Engineer: This site mixes exposed, greasy helix surface with charged side chains, so a binder has to cover the one while accommodating the other. The target is a phosphopantetheine-binding protein from an unclassified Crossiella, possibly just one domain of it.

Target: MEMVWDARFEALLRDALDGLPEDAPLTGQAELAALGLSSIRAMALLVALEREFDVEFDVEELDADMFTSPDSLWHALSGLMSTASH

Starting nanobody: QVQLVESGGGLVQAGGSLRLSCAASGYTYEAEFLGWFRQAPGKEREGVAAMRVRRPFTLYADSVKGRFTISRDKGKNTVYLQMDSLKPEDTATYYCAAGTYTEDGEEEFHWGQGTQVTVSS

This is the structural model for those sequences.
């Protein structure tokens, strides 16, 4: 089943990548490191997502593996949005 | 304004260790993240390590995982990069970096002048 993520999420993620053309598809299992998501860019992306979606990743939710793919990152973020809306 | 000053670079034999330091000053707003990147002549910049300031979370390049450790001394406003098991491929200029946000929400990225690390075989 195809993962569906927020358009704001995709825009921020694409801005953090180096090797993906603007109109190229971004699949849910794409390897983000291969697309140029460095340690510093991933950290900057994390902060941008927290600010855009008004959430905070705490220690228990932060895992380096969350940056493996768009699906893994979106899964982490969407879980926070459902709890933070309270 | 924000100033980052790296130190601790030098010449070391393969298998050796170095500890880089970065003194930070001049923040109008606290940094959101800190990191290190490196660049060898003729090569692209490579993000090596990054850490979140407000929470204990770190990220590393695959090339340095298990050998390098980023850390921070909050009391001295200093970030470190402990580099163990050094390889000739680690030879580069190493730069300390900080990401900040202004009161208006604008992202700013800052880095220093760098410190040279040379690993001989």

Numbering is sequential along each chain. What are we working from?

Analyst: Every structure and outcome here is computed, and nothing is measured. The nanobody starts with CDR2 against target M43 and its neighbours, while CDR1 and CDR3 reach target V47. Swaps are always in the binder.

Engineer: Any binding benefit from A50F?

Analyst: None, it's a large predicted liability. In CDR2, A50 nestles against target S39, I40 and M43. With phenylalanine, no reliable complex emerges, probably because the ring has no room.

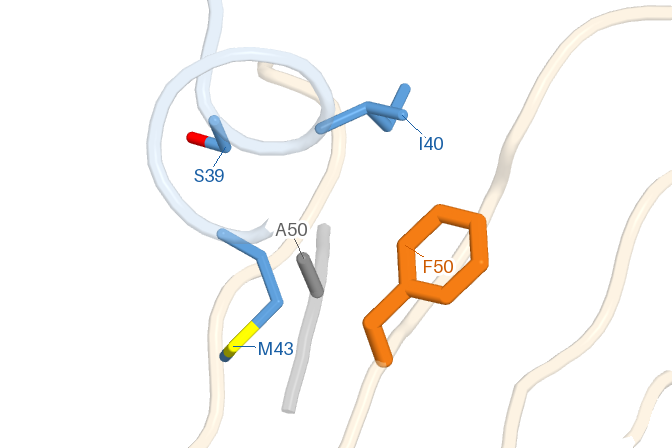
A50F beside target S39, I40 and M43, with the old side chain gray, the new one orange and the target blue. Dashes in these pictures mark polar contacts in a single prediction; the text goes by what most predictions agree on, which may be fewer bonds.

Engineer: Would Y101T be preferred over the starting design?

Analyst: No, the start is predicted to bind better. This CDR3 tyrosine lies against target V47 and R51, whereas threonine only grazes R51. Binder P56 also leaves target V59. The lost coverage may outweigh a new hydrogen bond from binder R52 to the target backbone.

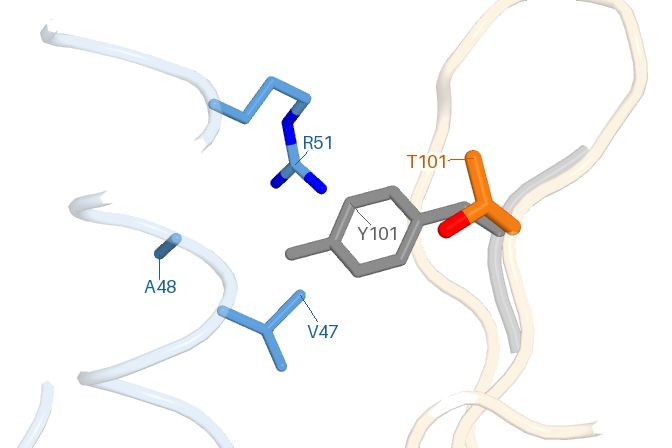
Y101T with target V47, A48 and R51.

Engineer: Is T102D bad news for binding?

Analyst: Neither good nor bad, by the prediction. Neither residue keeps a target contact at this CDR3 position, so the added charge has no evident partner.

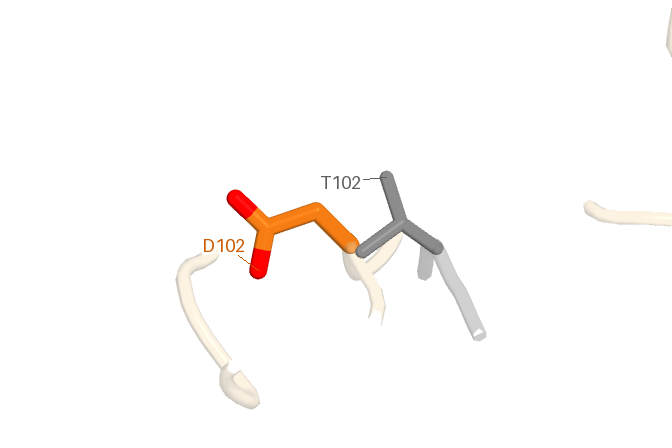
T102D, with no target residue near enough to draw.

Engineer: Does R55T bring any benefit?

Analyst: Yes, a predicted benefit. This CDR2 arginine forms a salt bridge with target E56, while threonine rests against target L62. Binder R52 also comes off target M43. An exposed salt bridge competes with water, so a compact side chain against leucine may be worth more. The working design now carries R55T.

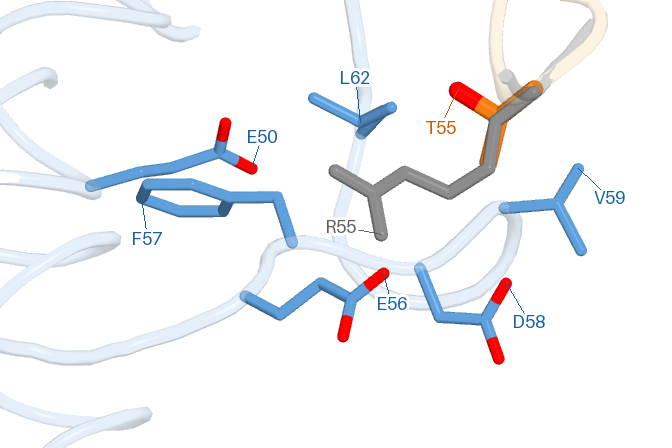
R55T with target E56, L62 and nearby residues.

Engineer: Would G99H be preferred over that design?

Analyst: No, the working design is expected to bind better. The CDR3 glycine has no lasting target contact, and histidine merely brushes target A44 and V47. Other contacts form, but binder A50 loses target S39. The added bulk may disturb the fit.

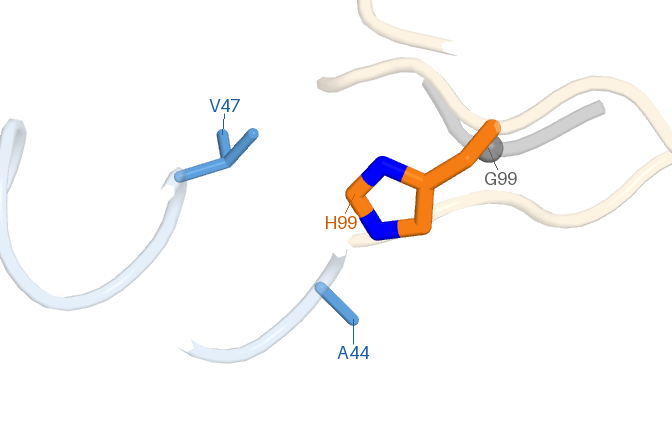
G99H with target A44 and V47.

Engineer: Is F33T bad news?

Analyst: Yes, predicted binding weakens. In CDR1, F33 covers target M43 and A44, and threonine keeps only M43. Binder F109 picks up A44 and binder R54 pairs with target E50, but these apparently cannot replace the ring.

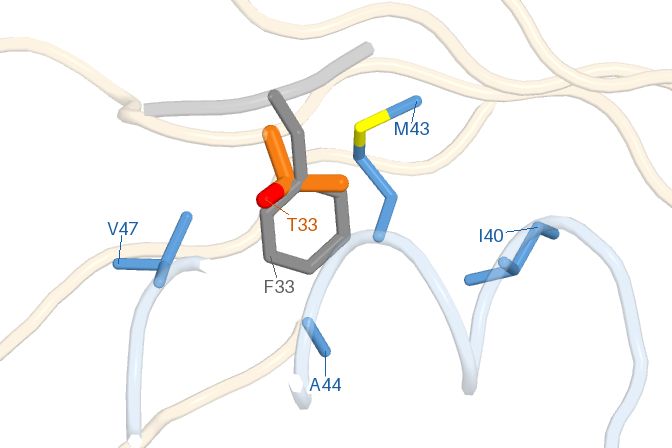
F33T with target I40, M43, A44 and V47.

Engineer: Anything to gain from Y101Q?

Analyst: No predicted benefit, no harm. Like threonine, glutamine gives up target V47 and only skims R51. Here, though, binder R52 gains target M43 and L46, and the backbone of binder G105 hydrogen-bonds to R51. That may compensate, even as binder L59 loses target A42. Tyrosine stays.

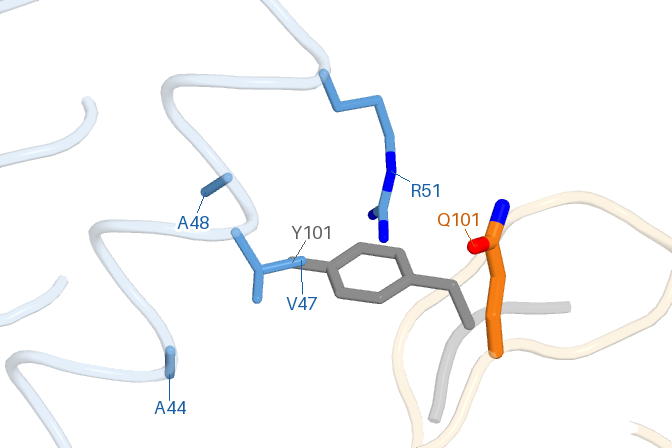
Y101Q with target A44, V47, A48 and R51.

Engineer: Would F33L be preferred?

Analyst: No, phenylalanine is predicted to bind better. Leucine keeps target M43 and A44, and binder R54 gains a salt bridge to target E50, so the contacts don't explain the loss. With threonine also worse, I infer that a broad, flat ring suits this spot.

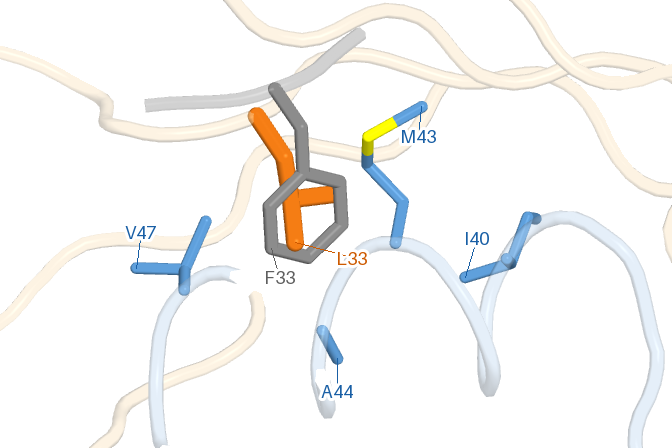
F33L with target I40, M43, A44 and V47.

Engineer: Does L59Y hurt binding?

Analyst: Yes, badly, in the prediction. Binder L59, in CDR2, sits among target S39, A42, M43, A64 and F67. Tyrosine yields no trustworthy arrangement of the two proteins. This mostly nonpolar hollow may be too tight for it.

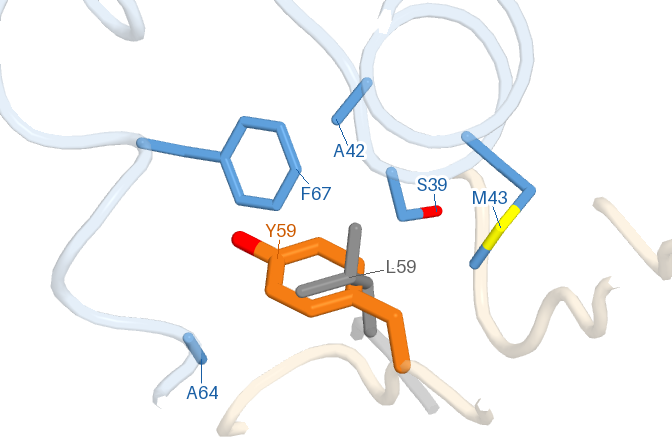
L59Y with target S39, A42, M43, A64 and F67.

Engineer: Any benefit from L59V?

Analyst: None, predicted binding falls sharply. Valine holds target S39 and M43 but loses A42, A64 and F67, and binder F57 also loses A64. New backbone hydrogen bonds to S39 don't rescue it. Valine seems too short to fill the hollow.

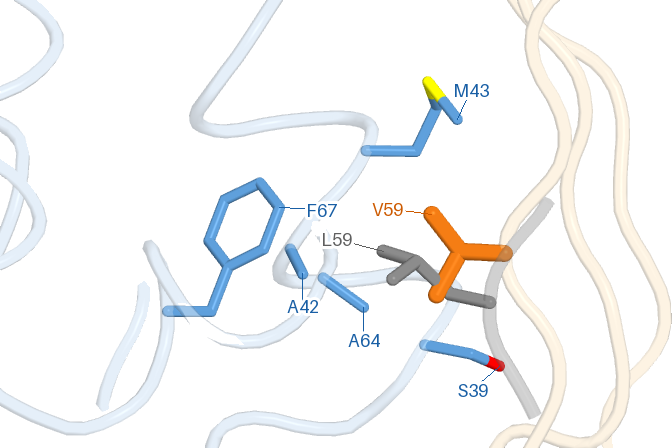
L59V with target S39, A42, M43, A64 and F67.

Engineer: Would L59F be preferred over leucine?

Analyst: No, leucine is predicted to bind far better. Phenylalanine leaves the binder's placement uncertain, as tyrosine does. It has no hydroxyl, so size and shape are likelier causes than polarity.

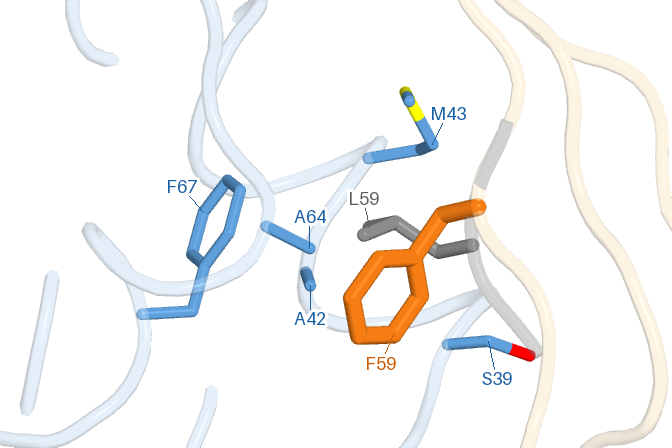
L59F with target S39, A42, M43, A64 and F67.

Engineer: Is T102F bad news?

Analyst: Yes, the computed binding is worse. Threonine stays clear of the target, and phenylalanine makes only glancing contact with target R51. That leaves the decline unexplained, though the ring evidently finds little to cover.

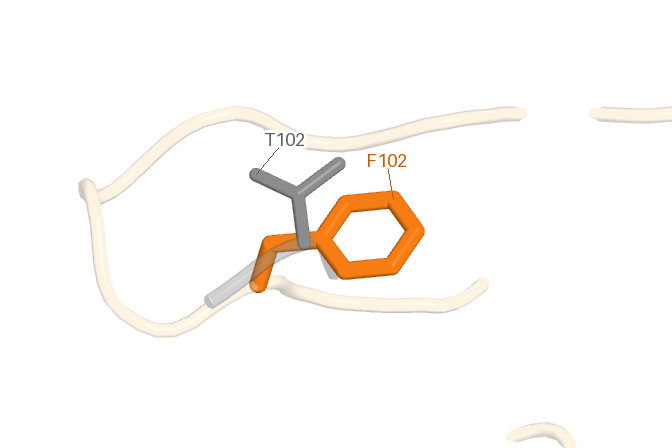
T102F, with no target residue close enough to show.

Engineer: Any binding benefit from R52H?

Analyst: Yes, a predicted gain. In the working design, this CDR2 arginine forms a salt bridge with target E50 and a hydrogen bond to the backbone of target F57. Histidine hydrogen-bonds to E50 and lies against target M43 and L46, so its compact, polar ring seems suited to this boundary between grease and charge.

Binder R54 now pairs with E50 as well, binder E32 pairs with target R51, and binder F33 reaches target V47. The working design carries R52H and R55T from here.

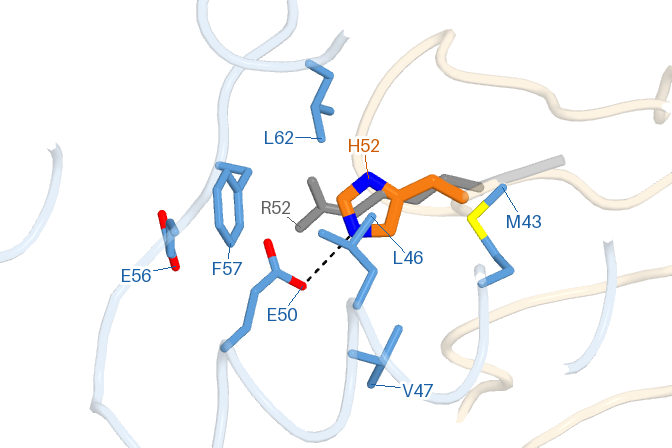
R52H with target M43, L46, E50 and their neighbours.

Engineer: Would G99H be preferred on this background?

Analyst: No, glycine again gives better predicted binding. Histidine just grazes target V47. Binder F33 trades V47 for target I40, and binder E32 loses its salt bridge to target R51. F33 gains I40 on both backgrounds, which suggests that histidine nudges it.

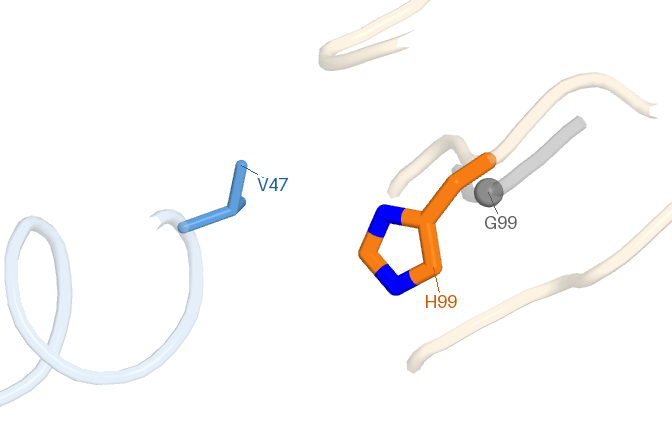
G99H with target V47.

Engineer: Is L59P bad news?

Analyst: Yes, the predicted loss is large. No credible complex remains in which to compare leucine's contacts. Proline is shorter, constrains the backbone and lacks an amide hydrogen, so it may both underfill the hollow and distort the binder.

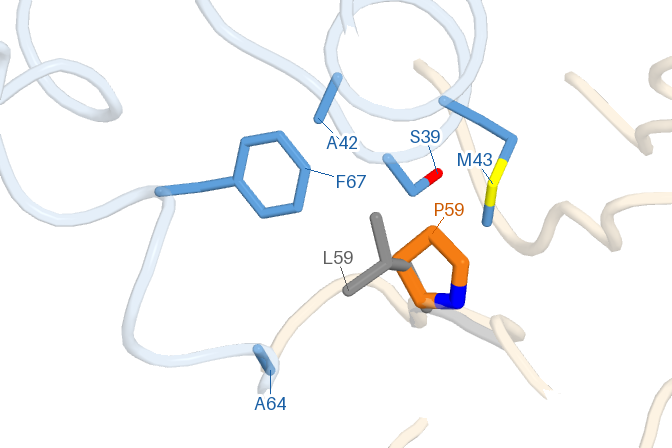
L59P laid onto the earlier design's pose, with target S39, A42, M43, A64 and F67.

Engineer: Does Y29D offer any benefit?

Analyst: No benefit or harm is predicted. This CDR1 position has no persistent target contact with either residue, which probably explains its tolerance. Tyrosine stays.

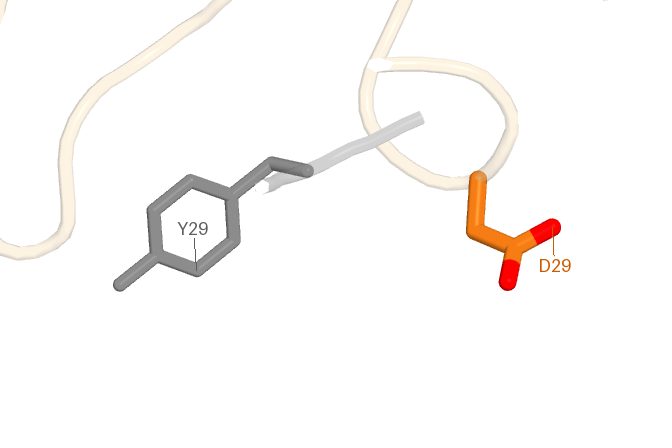
Y29D with the old binder laid onto the new pose and no target residue near enough to draw.

Engineer: Would E32K be preferred?

Analyst: No, neither is predicted to bind better. In CDR1, lysine loses glutamate's salt bridge to target R51 but still touches target V47, and the backbone of binder G47 gains a hydrogen bond to target S39. The salt bridge looks dispensable. Glutamate stays.

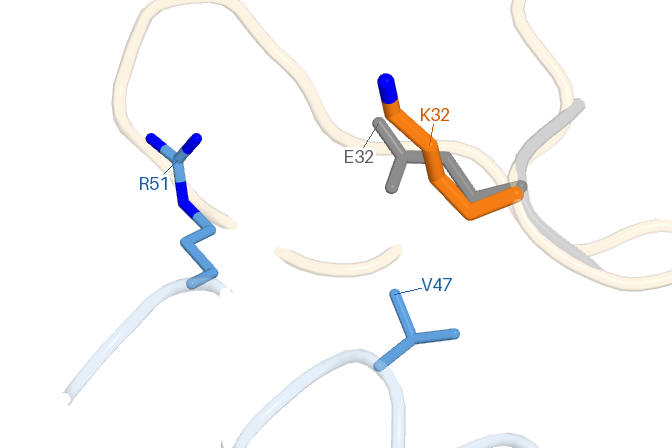
E32K with target V47 and R51.

Engineer: Is A50P bad news?

Analyst: Yes, predicted binding is far worse. Proline keeps target S39 but loses alanine's contacts with I40 and M43. Binder E32, F33 and F57 also lose target R51, V47 and L46, respectively. That spread suggests a backbone disturbance that shifts the interface.

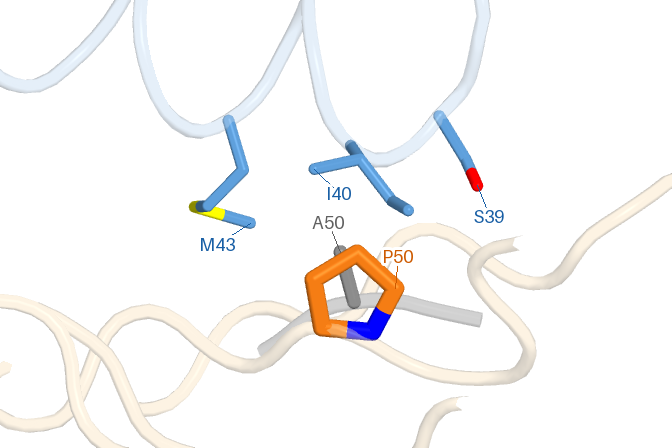
A50P with target S39, I40 and M43.

Engineer: Which design is best overall?

Analyst: The one with R52H/R55T. It is predicted to bind far better than the start, though its modelled interface is only moderately certain.

Final sequence: QVQLVESGGGLVQAGGSLRLSCAASGYTYEAEFLGWFRQAPGKEREGVAAMHVRTPFTLYADSVKGRFTISRDKGKNTVYLQMDSLKPEDTATYYCAAGTYTEDGEEEFHWGQGTQVTVSS

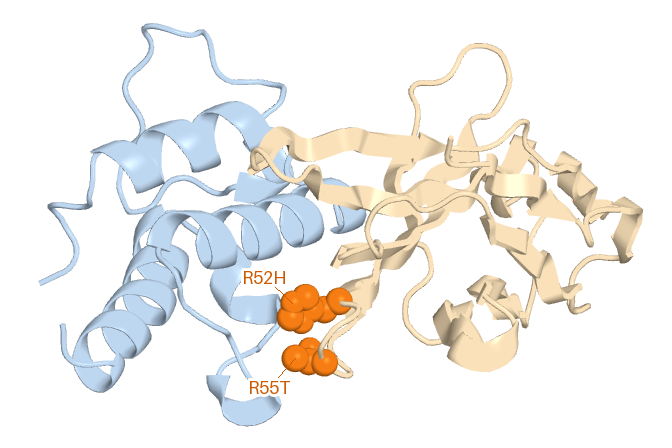
The final complex, target pale blue and binder pale orange, with the R52H/R55T side chains as orange spheres.

Engineer: So what does this target want from a binder?

Analyst: The predictions favor a close fit around target M43. In the binder, that means a small alanine at 50, leucine at 59 to fill the hollow beside target F67, and phenylalanine at 33. Binder F57 spreads across the same nonpolar patch, and binder F37 and F109 cover target I40, though no candidate tests them.

Toward the acidic edge, the predictions favor histidine at binder 52 and threonine at 55, with binder R54 meeting target E50, E56 and D58. At binder 101, tyrosine or glutamine serves, and aspartate at 29 or 102 and lysine at 32 make little difference. They disfavor aromatics or proline at binder 50 and 59, valine at 59, smaller side chains at 33, histidine at 99, threonine at 101 and phenylalanine at 102.